# Designing a minibinder against a Sphingomonadaceae MPN domain-containing protein

The target is an MPN domain-containing protein from Sphingomonadaceae, or possibly one domain of it.

Target sequence: MLAAWPGAAGHLAAVRAALLHCLEVGLESRPVLADYAAVVAYLRVLLAHSPREQIAMLFLDARNQLLAAEVGAPGTIDHAPFYPREILRRALELGAAGVIVGHNHPSGDLDPSAADRVVTAELAAGARALGMVVHDHLILARSGWRSMRAMGLVDP

Starting binder: DLLYDEVWSTLEKYLDAQGPERFERAKRSLRRLARRSDDDDLREAIRLVLRVMDEVERERRRRRRR

In silico complex, binder last:
């Protein structure tokens, strides 16, 4: 089960769950990095409408196939709890070779914060020390998305 | 309806990126989920998504004939 099931309350939650199920099939059928648009579509449906900042993690094997998709604990209105040590611990437990992280900005602002940049650098450095790769950190909102890698903010 | 437009846009991009074969696999997976679920809201939601998937496919075929 790749996505959290939000419970069966409400029409909107059920439609979102059905849509996420559809998108998960696309993520499971080939190496995740071969279709970046599928990753972005999945994360936007998962995160973009959340009223709180949340982080999602896609853990990949050495062939970049999806091992697991997980959502971190919800944060405060302004901050997701982004803990590089916990992400890397989970990656080791799963035997992951790489990770894609994403989080949403309920405000709609797609620019990474100073805190986003710091924790991303820490995650990338820790991953490198463990022989893993942080492929990207995606910022999601209702209006769109931004890649921190494309902005030069994710060092290999 | 904002939700309908979002579902349509998402599925249209999915079909563009994944191709018709994977689109059909996703439809089959949704049908299996609906058959196994006792949740009426989820079943109705799956029917909506499947209907939009069919409409997206029909619109794509119509546009290619131009």
């Amino acid at each position: 089960m790749l996505a959290a099931w939000p419970g069966a309350a409400g029409h909107l939650a059920a439609v979102r769950a059905a849509l996420l199920h559809c998108l998960e099939v696309g993520l499971e059928s080939r190496p995740v990095l071969a279709d970046y648009a599928a990753v972005v579509a999945y994360l936007r449906v998962l995160l973009a409408h959340s009223p709180r900042e949340q982080i999602a993690m896609l853990f990949l094997d050495a062939r970049n196939q999806l091992l697991a998709a997980e959502v971190g604990a919800p944060g405060t209105i302004d901050h997701a709890p982004f803990y590089p040590r916990e992400i890397l611990r989970r990656a080791l437990e799963l035997g992951a070779a790489g990770v894609i992280v994403g989080h949403n900005h309920p405000s709609g602002d797609l620019d990474p914060s100073a805190a986003d940049r710091v924790v991303t650098a820490e995650l990338a450095a820790g991953a490198r020390a463990l022989g893993m790769v942080v492929h990207d950190h995606l910022i999601l909102a209702r209006s769109g998305w931004r890649s921190m890698r494309a902005m030069g903010l994710v060092d290999p | 309806d904002l939700l309908y437009d979002e579902v349509w846009s998402t599925l249209e991009k999915y079909l563009d990126a994944q191709g018709p074969e994977r689109f059909e696999r996703a439809k089959r997976s949704l049908r299996r989920l609906a058959r196994r679920s006792d949740d009426d809201d989820l079943r109705e939601a799956i029917r909506l998504v499947l209907r939009v998937m069919d409409e997206v496919e029909r619109e794509r075929r119509r546009r290619r004939r131009r």

Every structure and outcome here is a computed prediction, and none comes from an experiment.

## Helices 1 and 2 along the target helix

The first candidate carries E6Y/T10M in helix 1, where the binder's Glu6 hydrogen-bonds to target His49 and its Thr10 rests against target Leu19 and Leu23. The result is a predicted loss. The binder cannot be placed reliably, so there are no contacts to show which substitution is responsible.

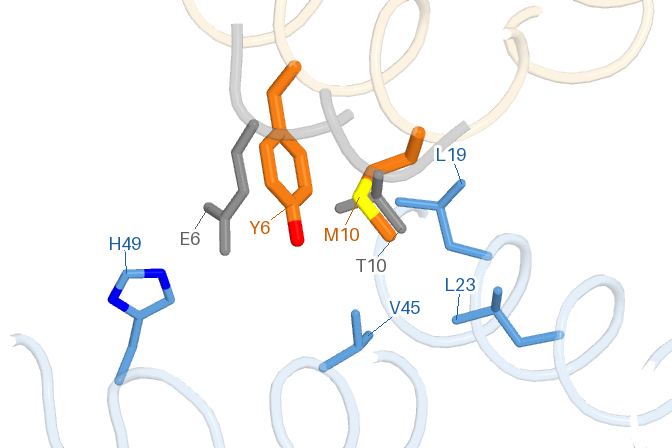
E6Y/T10M, with old side chains in gray, new ones in orange, and target Leu19, Leu23, Val45 and His49 in blue. In every panel, a dashed line is a polar contact in that particular model; the description keeps to bonds found in a majority of the models.

R22M replaces a helix 2 arginine that hydrogen-bonds to target Ser29 and lies against target Arg30. It brings a large predicted gain and becomes the best design so far. Methionine gives up the hydrogen bonds but touches target Val25, Gly26, Ser29 and Arg30. It probably helps by removing repulsion between two positive charges while adding nonpolar contact.

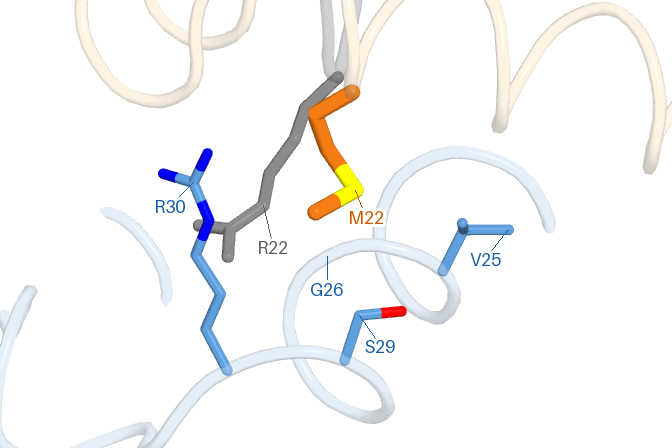
R22M beside target Val25, Gly26, Ser29 and Arg30.

With R22M carried forward, T10N changes the threonine that meets target Leu19 and Leu23. A large predicted loss follows. The asparagine finds no lasting partner, the binder shifts, and its Tyr14 leaves target Cys22 and Leu23. A polar amide likely suits this leucine patch less well than threonine, which offers it a methyl group.

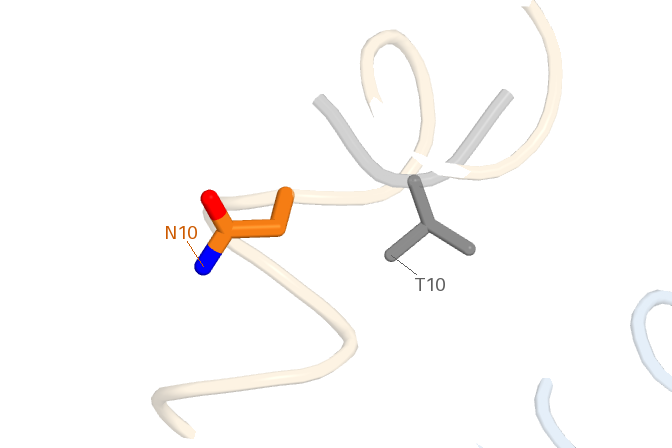
T10N, with the earlier binder superimposed on the new pose.

T10V/A26Y alters the same threonine along with binder Ala26, which faces target Cys22 and Val25. This too is a large predicted loss. Valine touches target Leu23 and Val45, and the new tyrosine extends to target Gly26, but binder Tyr14 loses its hydrogen bonds to the target backbone. Crowding by the added ring is plausible, although this pair alone cannot establish it.

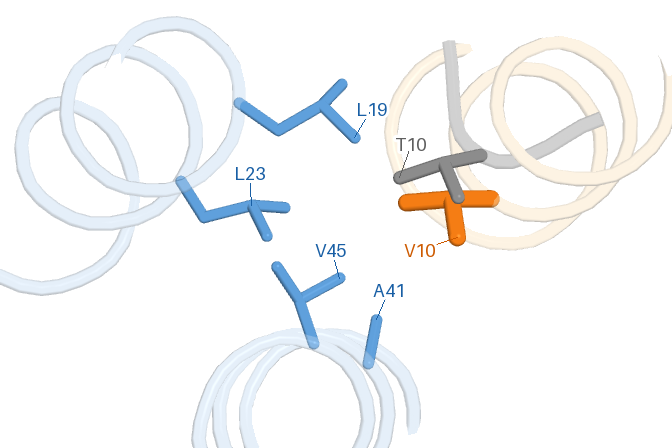
T10V among target Leu19, Leu23, Ala41 and Val45.

## Helix 3 and the binder's amino-terminal end

D41L replaces a helix 3 aspartate that only grazes target Gly10, His11 and Ala14. The prediction is essentially unchanged, and the substitution is not kept. Leucine settles against target Gly10, perhaps too peripheral a contact to matter.

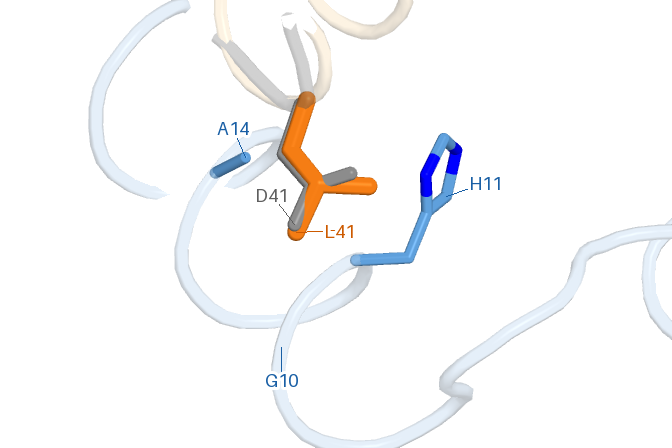
D41L near target Gly10, His11 and Ala14.

L3E/Y14F changes binder Leu3, which began against target Leu12 and Val15, and binder Tyr14, which touches target Cys22 and Leu23 and hydrogen-bonds to the target backbone at Cys22 and Gly26. The pair yields a predicted gain and joins R22M in the best design so far. Phenylalanine keeps the ring contacts without the hydrogen bonds, while glutamate merely brushes target Trp5. Nearby, binder Asp1 picks up target Leu12 and His49, and binder Leu2 picks up target Val15. A better seated chain end may explain the gain, but neither substitution can be credited alone.

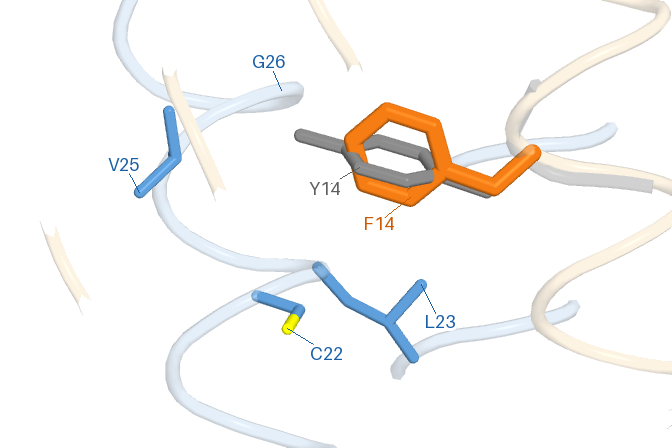
Y14F with target Cys22, Leu23, Val25 and Gly26.

D1I replaces the aspartate that now touches target Leu12, forms a salt bridge with target Arg16 and hydrogen-bonds through its backbone to target His49. The candidate shows a predicted loss. Isoleucine retains only the Leu12 contact, which suggests that the polar interactions are useful in this pose.

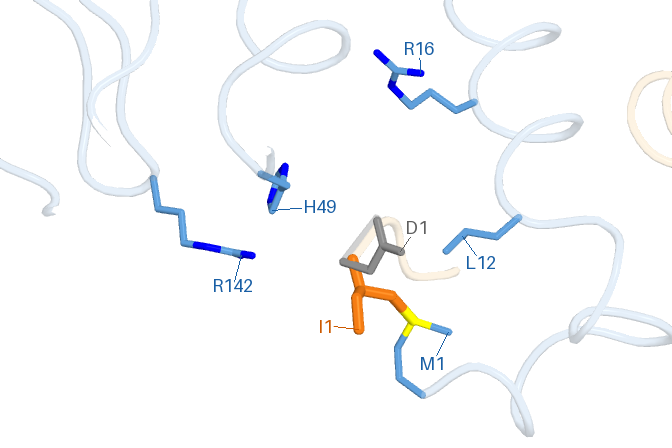
D1I with nearby target residues, including Leu12, Arg16 and His49.

In L2W/L30H, the binder gives up Leu2, against target Val15, Arg16 and Leu19, and Leu30, against target Ala18 and His21. The predicted loss is large. Tryptophan meets target Leu12, Arg16 and His49, apparently displacing binder Asp1 from two of its partners. Histidine keeps the old contacts, adds target Cys22 and hydrogen-bonds to the backbone of target Ala18. Either the bulk at the chain end or the burial of a polar ring could be costly.

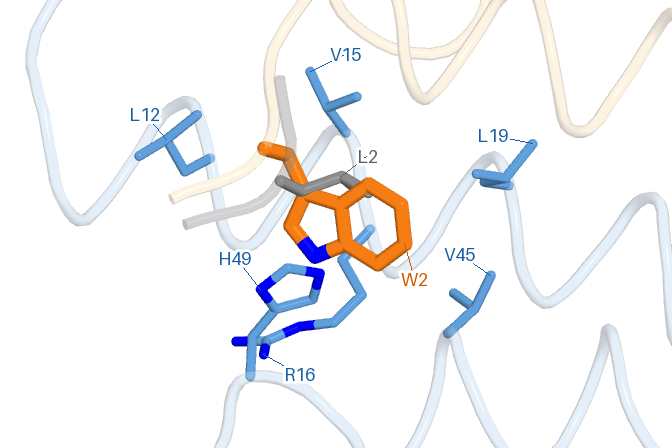
L2W with surrounding target residues, including Leu12, Val15, Arg16 and His49.

L2W/A26F pairs the same tryptophan with a change to the alanine facing target Cys22 and Val25. Again there is a large predicted loss, this time without a dependable pose. Both candidates with Trp2 fare badly, as do both with a ring at binder position 26. Limited room is a reasonable inference, though neither change is tested alone.

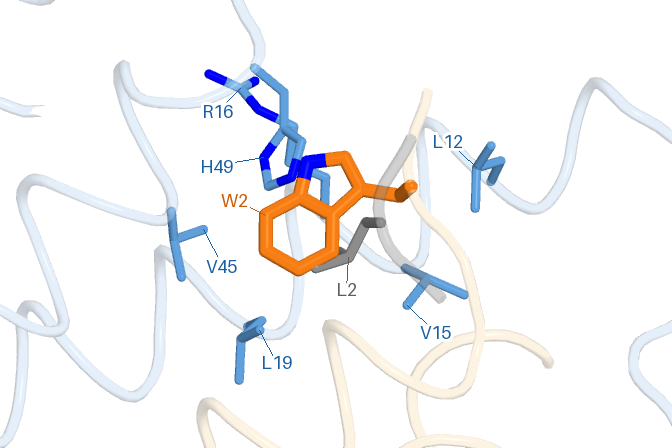
L2W near target residues that include Val15, Arg16, Leu19 and Val45.

## Around target Ala18, Leu19 and His21

L11M/L42F changes binder Leu11, which rests on target Leu19, and binder Leu42, which scarcely reaches target Ala14, Ala17 and Ala18. It comes out as a predicted loss. Methionine adds target Cys22 and phenylalanine covers those alanines, but binder Asp1 and Leu2 lose contacts. Extra packing in one place may be loosening the fit in another.

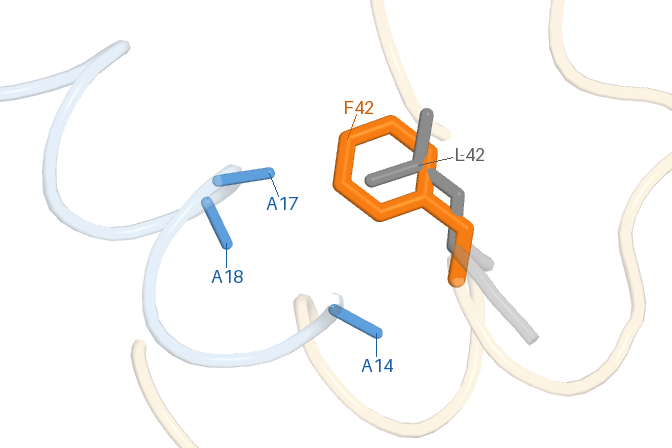
L42F facing target Ala14, Ala17 and Ala18.

L30G/L33I alters two helix 2 leucines that share target His21, with binder Leu30 also touching target Ala18. A large predicted loss results, and the binder has no well-defined placement. Glycine removes a side chain, and both new residues favor helices less than leucine does, so packing and helix stability may suffer together.

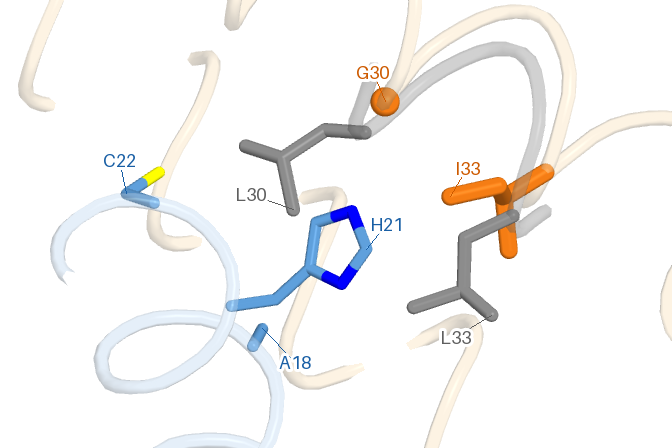
L30G/L33I superimposed on the earlier pose, with target Ala18, His21 and Cys22.

T10V now appears alone, at the threonine against target Leu19 and Leu23. The prediction holds about level, so threonine stays. Valine keeps both contacts and adds target Val45. Given the result with asparagine, the site seems to need a compact, branched side chain with nonpolar surface, and the hydroxyl looks dispensable. This also points to A26Y as the likelier cause of the T10V/A26Y loss, although the surrounding design has since changed.

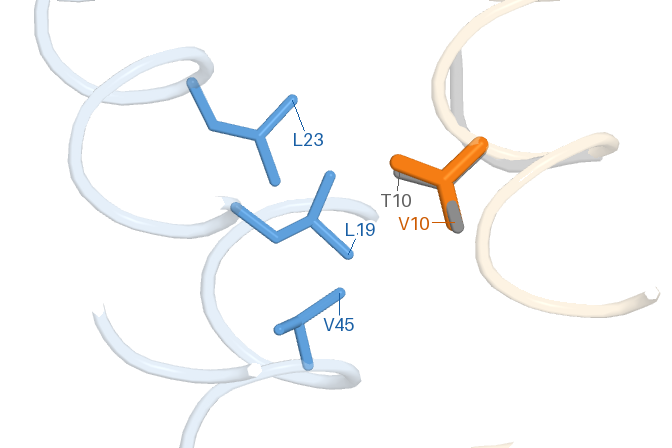
T10V against target Leu19, Leu23 and Val45.

V7A/F14N replaces binder Val7, which contacts target Trp5 and Leu19, and binder Phe14, which contacts target Cys22, Leu23 and Gly26. The candidate suffers a large predicted loss. No trustworthy pose emerges, possibly because helix 1 sheds nonpolar surface at two points at once.

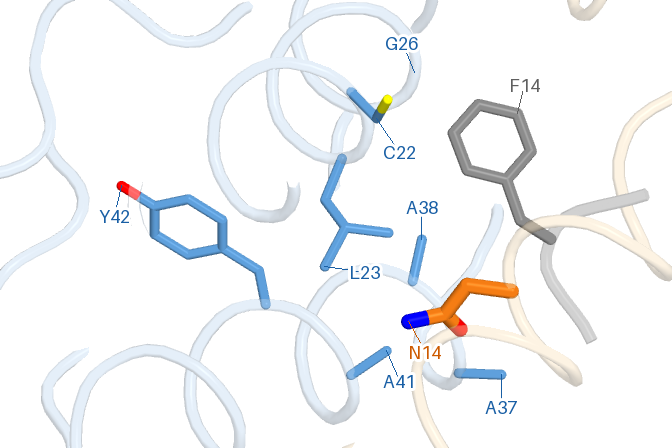
F14N superimposed on the earlier pose, with target residues including Cys22, Leu23, Gly26 and Tyr42.

L30P/L33H returns to the binder's leucine pair over target Ala18 and His21. The outcome is another large predicted loss, with the binder's position uncertain. Proline lacks the backbone NH that helical hydrogen bonding needs and may distort helix 2, but its effect cannot be separated from that of histidine.

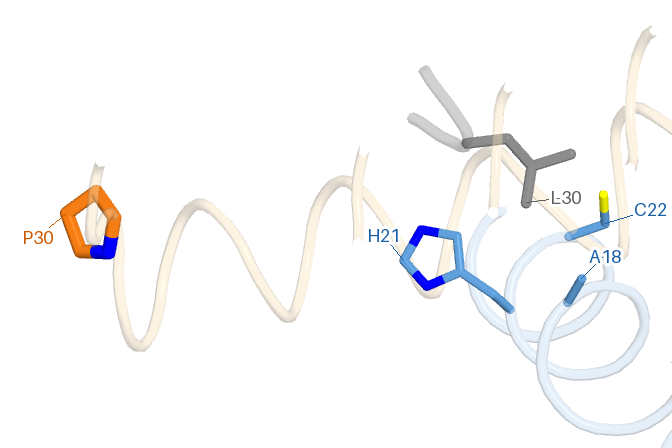
L30P superimposed on the earlier pose, beside target Ala18, His21 and Cys22.

## Helices 1 and 3 and the target's amino-terminal region

F14Y/V49L restores the hydroxyl to the ring beside target Cys22, Leu23 and Gly26, and lengthens binder Val49, which touches target Ala18. This gives a predicted gain, and both substitutions enter the best design so far. The binder shifts, with leucine meeting target Trp5 and tyrosine keeping only target Cys22. Binder Asp1 and Leu2 lose contacts, while binder Glu3 now touches target Leu12 and His49 and forms a salt bridge with target Arg16. The new seating may account for the gain, though the share of each substitution is unknown.

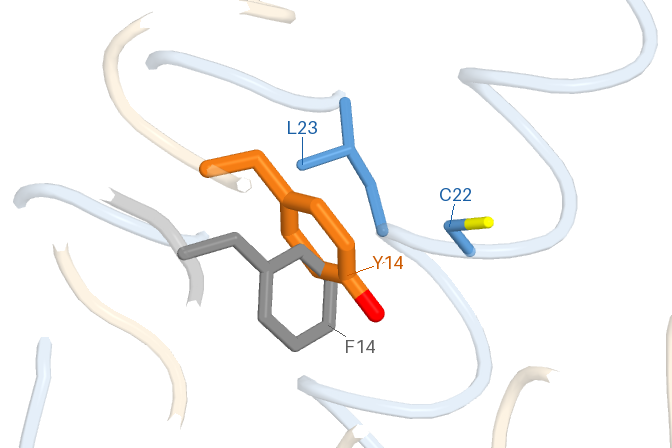
F14Y with target Cys22 and Leu23, the earlier binder superimposed on the new pose.

E3L/L15I replaces that salt-bridging glutamate and binder Leu15, which lies against target Leu2. The prediction is a loss. Neither new residue holds a consistent contact, the pose moves, and binder Glu6 loses its salt bridge with target Arg44. Either original side chain may help hold helix 1 in place.

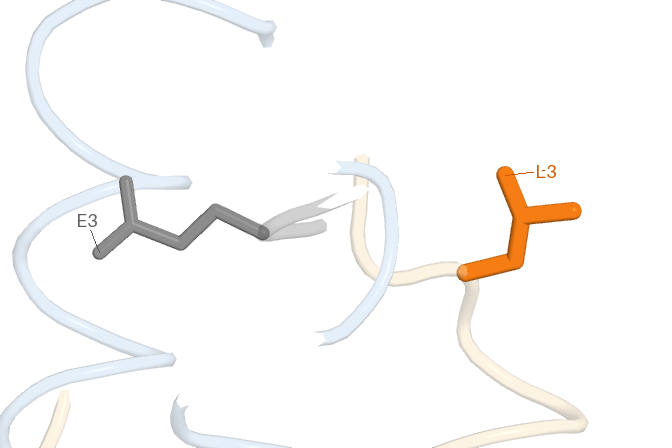
E3L, with the earlier binder superimposed on the new pose.

L48E changes a helix 3 leucine that sits against target Trp5 and Pro6. It produces a large predicted loss. Glutamate only skims target His11, and as the binder shifts, its Glu6, Thr10 and Leu11 lose contacts too. A charged group is probably a poor replacement for leucine against these largely nonpolar rings.

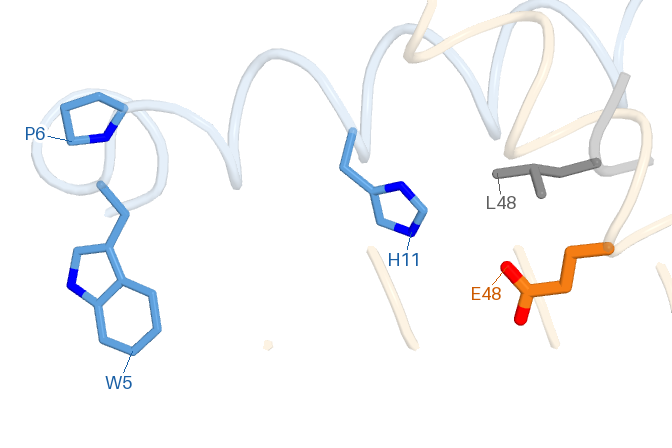
L48E near target Trp5, Pro6 and His11.

## The interface as a whole

The best design overall is the F14Y/V49L candidate. With Tyr14 restored, it differs from the start by L3E/R22M/V49L, a large predicted gain with a confidently modelled interface.

Final binder: DLEYDEVWSTLEKYLDAQGPEMFERAKRSLRRLARRSDDDDLREAIRLLLRVMDEVERERRRRRRR

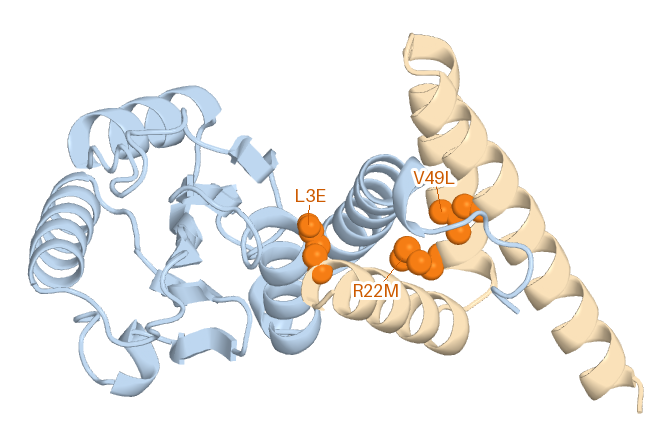
The final complex, with the target in pale blue, the binder in pale orange and the side chains that differ from the start as orange spheres.

The predictions favor a mostly nonpolar binding face. The clearest evidence comes from single substitutions in the binder: methionine over arginine at position 22, near target Val25 and Gly26; threonine or valine at 10, against target Leu19 and Leu23; and leucine at 48, against target Trp5 and Pro6.

Paired substitutions and the final contacts give more tentative support to binder leucines at 30 and 33 over target His21, an aromatic ring at 14 beside target Cys22, leucine at 49 on target Trp5, and a small residue at 26. Charge appears useful where it has a partner, as binder Glu3 and Glu6 have in target Arg16 and Arg44.

In the binder, the predictions disfavor a positive charge near target Arg30, asparagine at 10 and glutamate at 48. With less certainty, they also argue against bulky rings at 2 and 26 and against glycine or proline at 30.